# Antibody variants against an Activator of Hsp90 ATPase 1 family protein

The target, an Activator of Hsp90 ATPase 1 family protein: MYSTLRYTLESNGTTYENDNINASLLVELISNLELQEFVVLQPSELVEGSMYMQAAALEEPGQMVAEIRLQEGEDGFRHYSCRTTDTTGIIQWFLDYWGKQQLPQLESWQDITHEFD

The starting Fv, with VH and VL each numbered sequentially: VH: QVQLVQSGAEVKKPGASVKVSCKASGYTLTIDFINWVRQAPGQGLEWMGWISASNGETNYAQKVQGRVTMTADTSTSTAYMDLRSLRSDDTAVYYCARQYFIARLVLIGVWGQGTTVTVSS VL: DIVMTQTPLSLSVTPGQPASISCKSSQSIVESDGYTYLYWYLQKPGQPPQLLIYKVSLRASGVPDRFSGSGSGTDFTLKISRVEAEDVGIYYCMQLKDKRITFGQGTKVEIK

The two are predicted to dock like this:
């Protein structure tokens, strides 16, 4: 059992260590995502079974994607994806994941695990 | 910073084996693929294969099939490429490269510094 | 495996002039998801390759907008609108289909 949960945040080749991550940074990076840009937020241990959360801008105007990967069994995973134009919604998912260790409700997200076969 | 740091240069004789390491820093090596790519002196890039760090699945290029083993140790965030039965034409710089996935964006943008392997009698 | 053929193999350019590099695949590289995973890399002398373009036309972070990619199916092009001295090196196209990778032979770009 780990004694301290830590996060690492990657954005376009820049890595922010746990002590440099805060709510303002997450809001800034996600609000300003452009084509070719992404963010990846990784906890040091599973958060409610999740290995990481990520987001990127898509080619379609205003379209973004958020994704979350859950560990499944010893060697497997399930990967969920949600395309949206709601940047504020993505920000809230990241703040909940980072600040509250809470996952989004995944019922409306697309299970895209098969795309990794 | 997200980096892949590779082991140092190797000099080998024909018939020997070499094992090159590739340590991830700035991220956790858990779910990405690590590709291995080599470049013989004065030649182009040649893909050797990849390993999935999460489950150990591999896919090897035909030219090295049967002579290569790729492994990963997630506890140390290190991937390895072991090439056996070395020949002089295996002399090359060997690179590892991170294959990162998001929403059908497949990015291979973080490369190790390269490891020179020289095979000579 | 899919063969990627680059032309020209060598290109000598006066600074400030445009450059164009062609990459052709031996078969369609459109994946079952409808996307094309075609990349362009620049390898400067003594350095590992650096990503310029992914998914045919998308610039990687920090890549100047004088670099542009285009194409579809089997025919792809990298353009540099005004070549600068820092653009010297070997350019490779790379395809990813069916989880397998192949590179073009490379195009050496030099300043004249």
């Amino acid at each position: 059992m780990y004694s301290t949960l830590r996060y690492t945040l990657e954005s376009n080749g820049t890595t922010y260590e746990n002590d440099n991550i805060n709510a303002s940074l997450l809001v800034e990076l996600i609000s300003n995502l452009e084509l070719q840009e992404f963010v990846v937020l990784q906890p040091s241990e599973l958060v409610e079974g999740s290995m990481y959360m990520q987001a990127a801008a898509l080619e379609e105007p205003g379209q973004m994607v958020a994704e979350i990967r859950l560990q499944e069994g010893e060697d497997g995973f399930r990967h969920y994806s949600c395309r949206t134009t709601d940047t504020t919604g993505i920000i809230q998912w990241f703040l909940d994941y980072w600040g509250k260790q809470q996952l989004p409700q995944l019922e409306s997200w697309q299970d895209i695990t098969h795309e990794f076969d | 910073q997200v980096q892949l740091v590779q082991s140092g240069a190797e000099v080998k004789k024909p018939g020997a084996s070499v094992k090159v390491s590739c340590k991830a820093s700035g991220y956790t090596l858990t779910i990405d693929f690590i590709n291995w790519v080599r470049q013989a002196p004065g030649q182009g890039l040649e893909w050797m294969g990849w390993i999935s760090a999460s489950n150990g699945e591999t896919n090897y290029a035909q030219k090295v099939q049967g002579r290569v083993t790729m492994t990963a140790d997630t506890s140390t965030s290190t991937a390895y490429m072991d090439l056996r039965s070395l020949r002089s034409d295996d002399t090359a710089v060997y690179y590892c490269a991170r294959q990162y996935f998001i929403a059908r964006l497949v990015l291979i943008g973080v490369w190790g510094q390269g490891t020179t392997v020289t095979v000579s009698s | 495996d899919i063969v990627m053929t680059q032309t020209p193999l060598s290109l000598s350019v006066t600074p400030g002039q445009p450059a164009s590099i062609s990459c052709k695949s031996s078969q369609s590289i459109v994946e079952s998801d409808g996307y094309t995973y075609l990349y362009w890399y620049l390898q400067k002398p003594g350095q590992p390759p650096q990503l310029l373009i992914y998914k045919v036309s998308l610039r990687a972070s920090g890549v100047p907008d004088r670099f542009s990619g285009s194409g579809s199916g089997t025919d792809f092009t990298l353009k540099i609108s005004r070549v600068e001295a820092e653009d010297v090196g070997i350019y490779y196209c790379m395809q990813l289909k069916d989880k397998r990778i192949t590179f073009g032979q490379g195009t050496k770009v030099e300043i004249k």

All structures and changes in binding described here are computed predictions, not laboratory measurements.

## CDR-H3 and its neighbors

What happens when the starting design takes VH G26Y, I102K and A103V together? The combination is computed to be unfavorable, so the start remains the working design. Originally, VH I102 lies against target Q54, A55 and A56, VH A103 meets target V65 and E67, and VH G26 grazes target T15. The variant cannot be placed reliably. Burying a lysine's charge is a plausible cause, but this trial cannot separate the mutations.

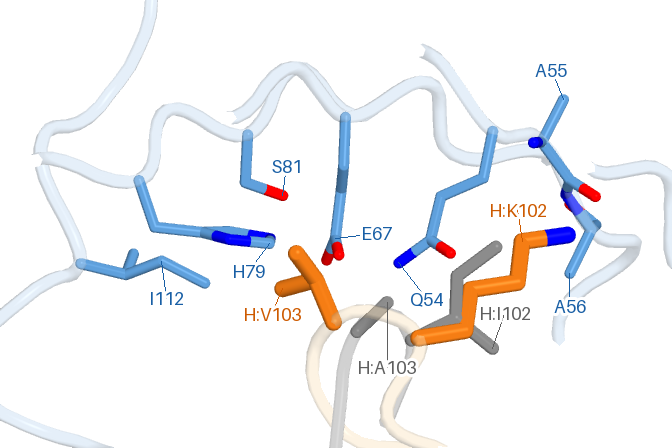
VH I102K and A103V laid onto the earlier pose, with old side chains in gray, new ones in orange, and target Q54, A55, A56 and E67 among the residues in blue. Throughout, dashed lines are the polar contacts of just the one model drawn; the text follows the consensus of the predictions, so the two can differ.

How does VH R104N fare? It is a large predicted gain and enters the working design. The arginine forms a salt bridge with target E115 but also sits near the positive target R83. The neutral asparagine only brushes target L58, E59 and R83, suggesting that relief from repulsion outweighs the lost bridge. Elsewhere, VH V2, T28 and L105 gain contact with target G13, Q42 and Q36, respectively.

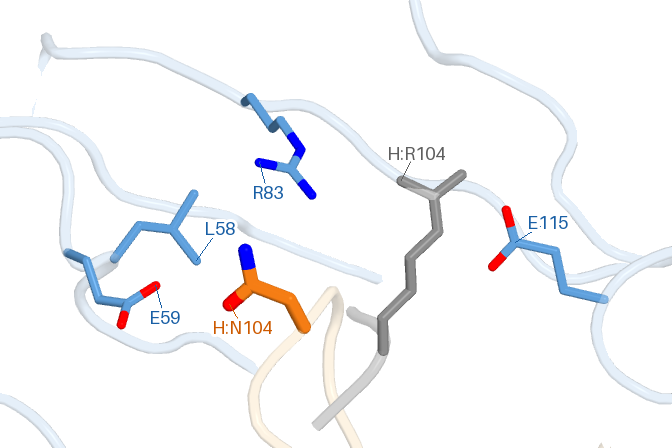
VH R104N beside target L58, E59, R83 and E115.

What about VH F101I with VL Y54F and S61D? The set is predicted to be tolerated, leaving the working design unchanged. VH I101 keeps the backbone hydrogen bond to target Q54 but loses the ring's contact with target F116. VL F54 still rests on target Q36, without the hydroxyl's hydrogen bond, and VL D61 brings a like charge near target E37. Together, these apparent costs make little difference.

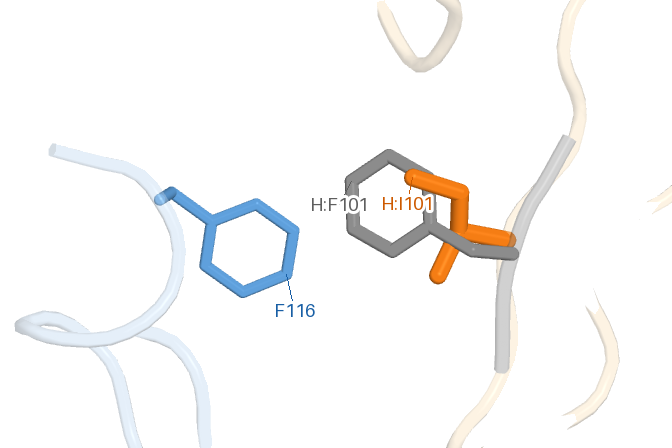
VH F101I with target F116.

What does VH Y100T do? It underperforms in silico and is dropped. Tyrosine covers target F38, V40 and Q54 and hydrogen-bonds to that glutamine, whereas threonine makes no lasting contact. VH I102 also shifts from target A55, V65 and E67 toward F38. A short polar side chain seems ill suited to this largely hydrophobic patch.

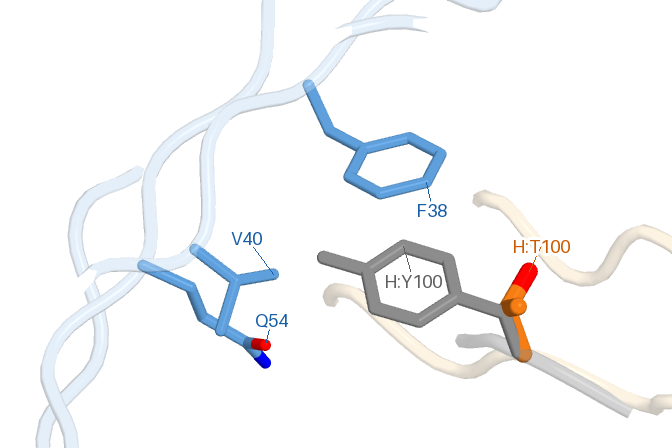
VH Y100T beside target F38, V40 and Q54.

How does VH F101I behave alone? It is computed to be neutral and is not kept. Contact with target F116 disappears again, while the backbone hydrogen bond to target Q54 survives. The aromatic ring appears dispensable.

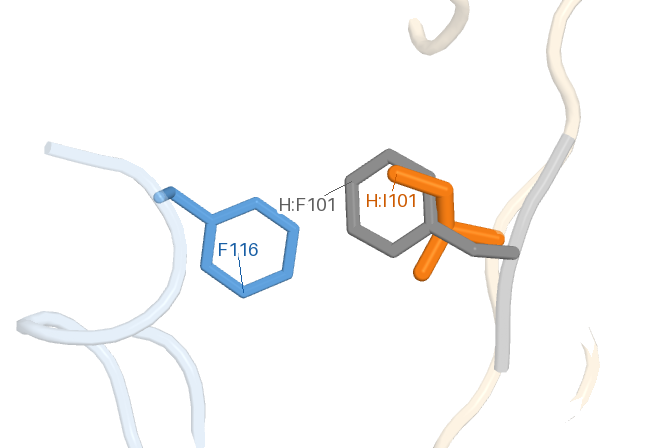
VH F101I alone, with target F116.

What follows from VH I102N? It is predicted to be severely damaging and is discarded. Isoleucine fits against target Q54, A55, A56, V65 and E67, while the asparagine variant yields no dependable complex. The side chains are similar in size, so the likely problem is a polar amide in a sheltered site that suits hydrocarbon.

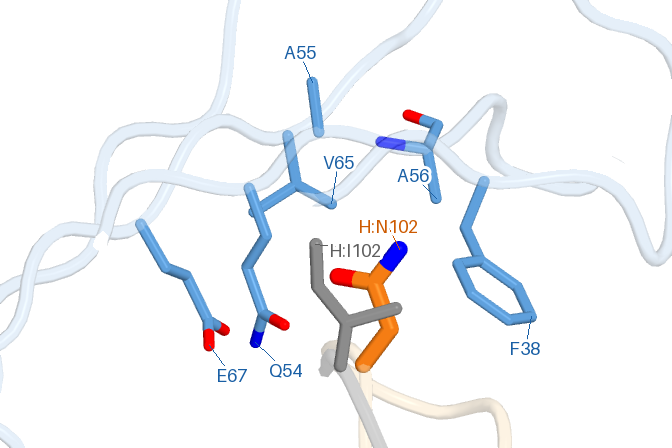
VH I102N laid onto the earlier pose, among target F38, Q54, A55, A56, V65 and E67.

And VH S54A, Y100V and I102T together? They bring a large predicted loss, so the working design still carries only VH R104N. Beforehand, VH S54 touches target F77, and VH Y100 and I102 cover the strands around target Q54. The new binding arrangement is uncertain. The preceding trial makes polar VH T102 a suspect, though it is not isolated here.

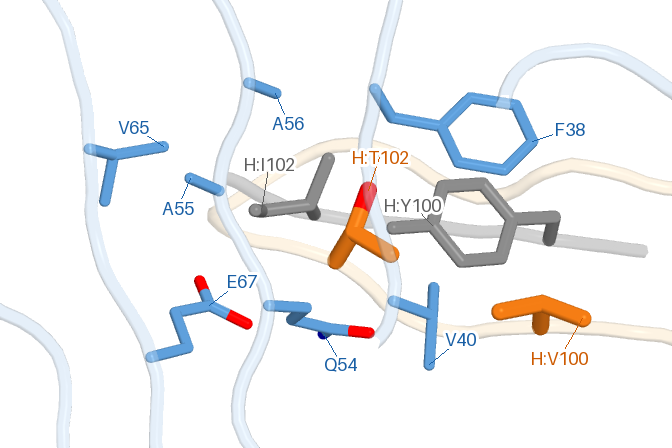
VH I102T and Y100V with target F38, V40, Q54, A56 and V65.

## CDR-H2 at the target's C-terminus

What does the charge reversal VH E57K do? It is predicted to be advantageous and joins the working design. Glutamate hardly reaches target F116 and D117, whereas lysine forms a salt bridge with that aspartate. Matching the acidic end of the target with a positive charge probably explains the gain.

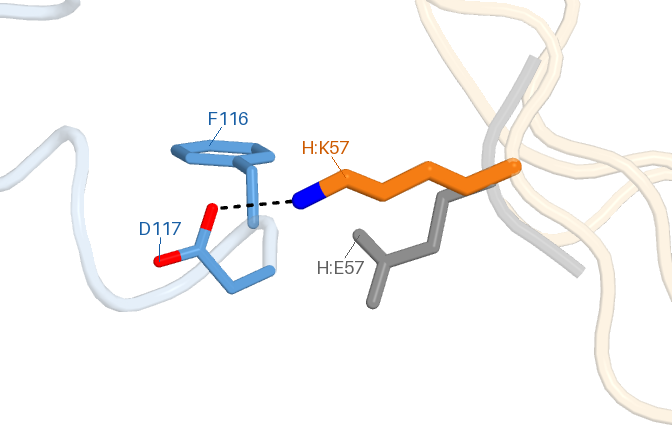
VH E57K beside target F116 and D117.

## Across the VH loops

How do VH Y100A, I102Y and L105F fare together? They are computed to be strongly unfavorable and are not kept. The original residues contact target Q36, F38, V40 and the surface around Q54, and the variant has no trustworthy placement. Removing a ring at one position while adding rings at the others may spoil the fit of CDR-H3.

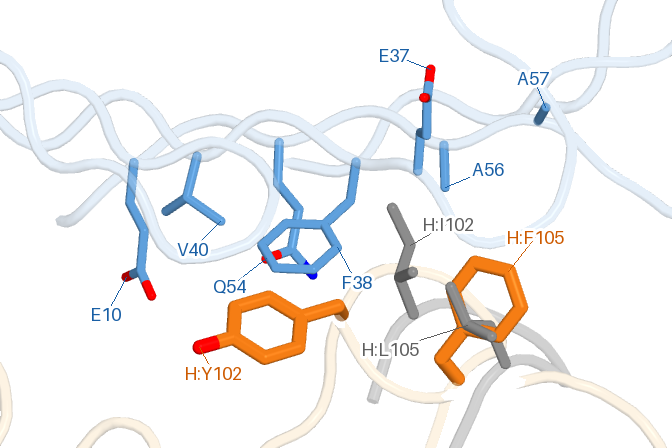
VH I102Y and L105F with target E37, F38, V40, Q54 and A56.

What comes of VH N55I, R98K and A103Y? The result is a large predicted loss, and the working design stands. VH Y103 retains alanine's contacts and adds target L58 and R83, while VH I55 settles against target F77. However, VH K98 loses arginine's salt bridge with target E10, and CDR-H1 loses contacts with target T15 and Q42. The missing bridge or the tyrosine's bulk could be responsible. Preserving a charge does not guarantee preserving its salt bridge.

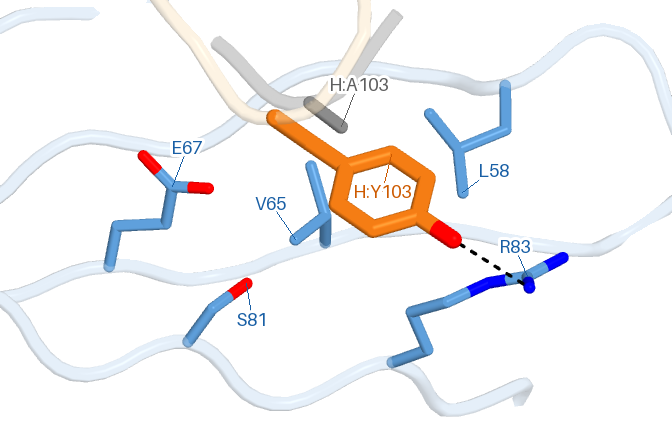
VH A103Y among target L58, V65, E67, S81 and R83.

What if the mutations are VH Y27R, R98H and N104E? This variant underperforms badly in silico and is set aside. VH R27 takes over the salt bridge to target E10 that VH H98 gives up. VH E104 pairs with target R83 but approaches the negative target E59, and VH Y100 loses hold of target Q54. The new bridges seem unable to offset these disturbances, though no single mutation can be blamed.

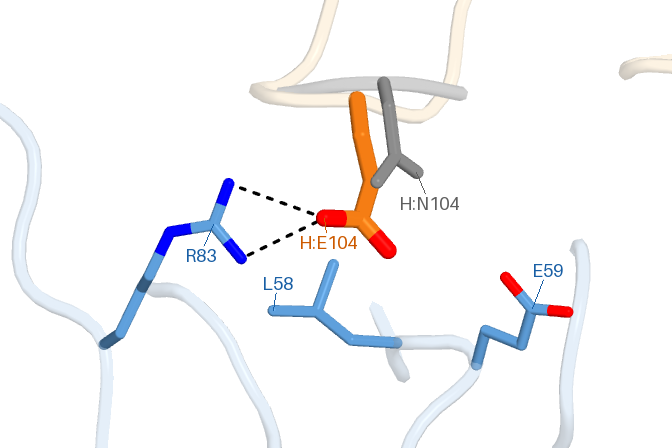
VH N104E beside target L58, E59 and R83.

Where do VH I31T, F101L and N104R lead? They are predicted to be damaging and are left out. VH T31 still touches target Y52, and VH L101 preserves the contacts with target Q54 and F116. VH R104 now bridges to target E60 but again lies near target R83. That repulsion is the likeliest cause, given the earlier result for VH R104N alone.

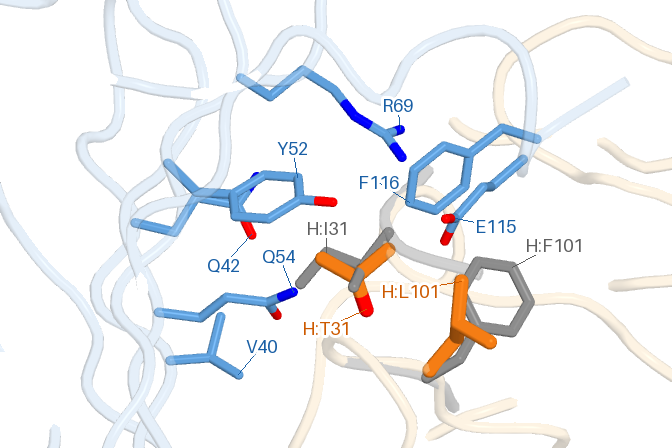
VH I31T and F101L with target V40, Y52, Q54 and F116.

## CDR-H2 and the center of CDR-H3

What does VH S54A do by itself? It is predicted to be tolerated, and the working design stays as it is. Serine skims target R69, D75 and F77, while alanine sits against the F77 ring. This small nonpolar contact apparently adds little alone.

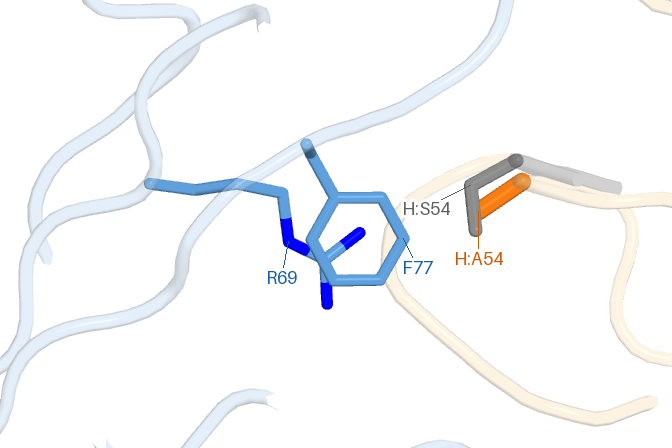
VH S54A beside target R69 and F77.

What happens when VH S52N accompanies VH S54A and F101I? The combination outperforms the working design in silico and replaces it. Where serine has no stable contact, VH N52 hydrogen-bonds to the backbone of target F116, and VH A54 meets target F77. VH I101 leaves target F116, but VH F33 now contacts it, and VH K57 lies against target D117. Since the other mutations are each neutral in earlier trials, VH S52N plausibly contributes, although it is never tested alone and may depend on them.

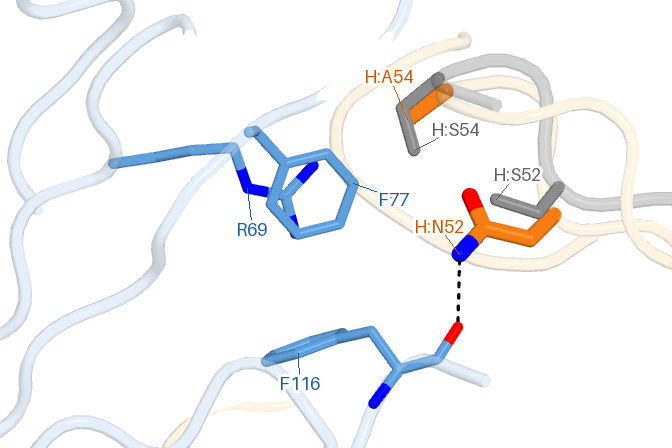
VH S54A and S52N with target R69, F77 and F116.

How does VH Y100V fare alone? It is computed to be neutral and is not adopted. Valine keeps contact with target F38 but gives up target V40 and Q54, while VH I31 gains a backbone hydrogen bond to target R69. The contrast with similarly shaped threonine suggests that nonpolar contact matters more here than tyrosine's hydrogen bond, although those trials begin from different working designs.

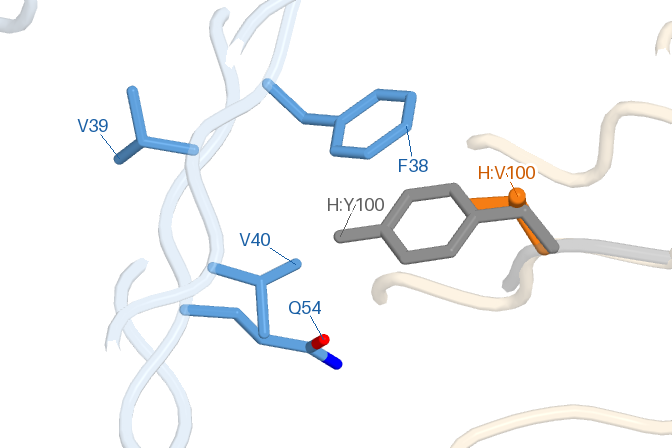
VH Y100V beside target F38, V39, V40 and Q54.

What is the effect of VH A53P? It is predicted to be tolerated, and the working design keeps alanine. Neither side chain engages the target consistently. Hydrogen bonds appear from VH N55 and VL Y54 to the target backbone at F116 and L35, respectively, but bring no clear predicted benefit.

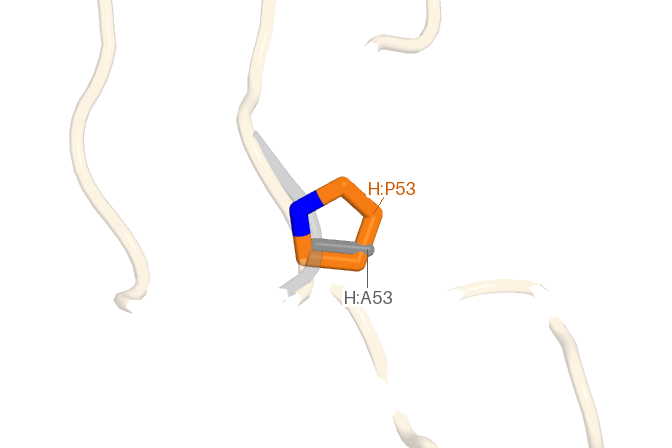
VH A53P, with no target residue close enough to be drawn.

What about VH I102Y on its own? It is computed to be highly unfavorable and is rejected. Tyrosine keeps target A56 and reaches L58, but loses isoleucine's contacts with target Q54, A55, V65 and E67. The ring probably cannot fit where isoleucine does. Together with VH I102N, this suggests a site selective for both shape and hydrophobicity.

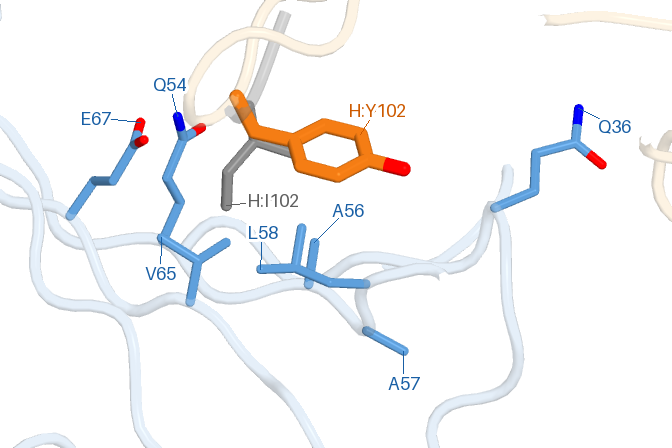
VH I102Y among target Q54, A56, L58, V65 and E67.

## The interface as a whole

The best design carries VH S52N, S54A, E57K, F101I and R104N. It is a large predicted gain over the start, with a confidently modelled interface.

Its sequence: VH: QVQLVQSGAEVKKPGASVKVSCKASGYTLTIDFINWVRQAPGQGLEWMGWINAANGKTNYAQKVQGRVTMTADTSTSTAYMDLRSLRSDDTAVYYCARQYIIANLVLIGVWGQGTTVTVSS VL: DIVMTQTPLSLSVTPGQPASISCKSSQSIVESDGYTYLYWYLQKPGQPPQLLIYKVSLRASGVPDRFSGSGSGTDFTLKISRVEAEDVGIYYCMQLKDKRITFGQGTKVEIK

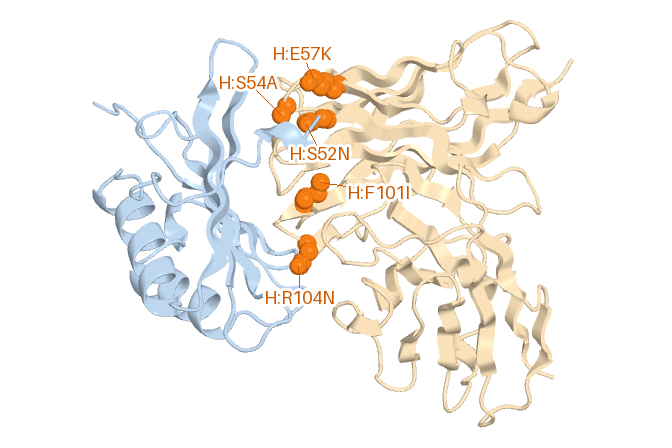
The whole final complex, with the target in pale blue, the binder in pale orange and side chains that differ from the start as orange spheres.

The predictions favor an interface centered on CDR-H3, with isoleucine at VH 102 against the target strands bearing Q54 to A56, V65 and E67. They favor tyrosine or valine at VH 100 against target F38, and neutral asparagine at VH 104 near the opposite charges of target E59 and R83. The best design also keeps VH R98 paired with target E10 and a small VH A103 against target V65, though these positions are varied only in combinations.

At the edge, the predictions favor lysine at VH 57 for target D117 and, as a set, VH N52, A54 and I101, which meet the target's F116 backbone, F77 and Q54, respectively. They disfavor polar or bulky side chains at VH 102, threonine at VH 100, and a positive charge at VH 104 beside target R83.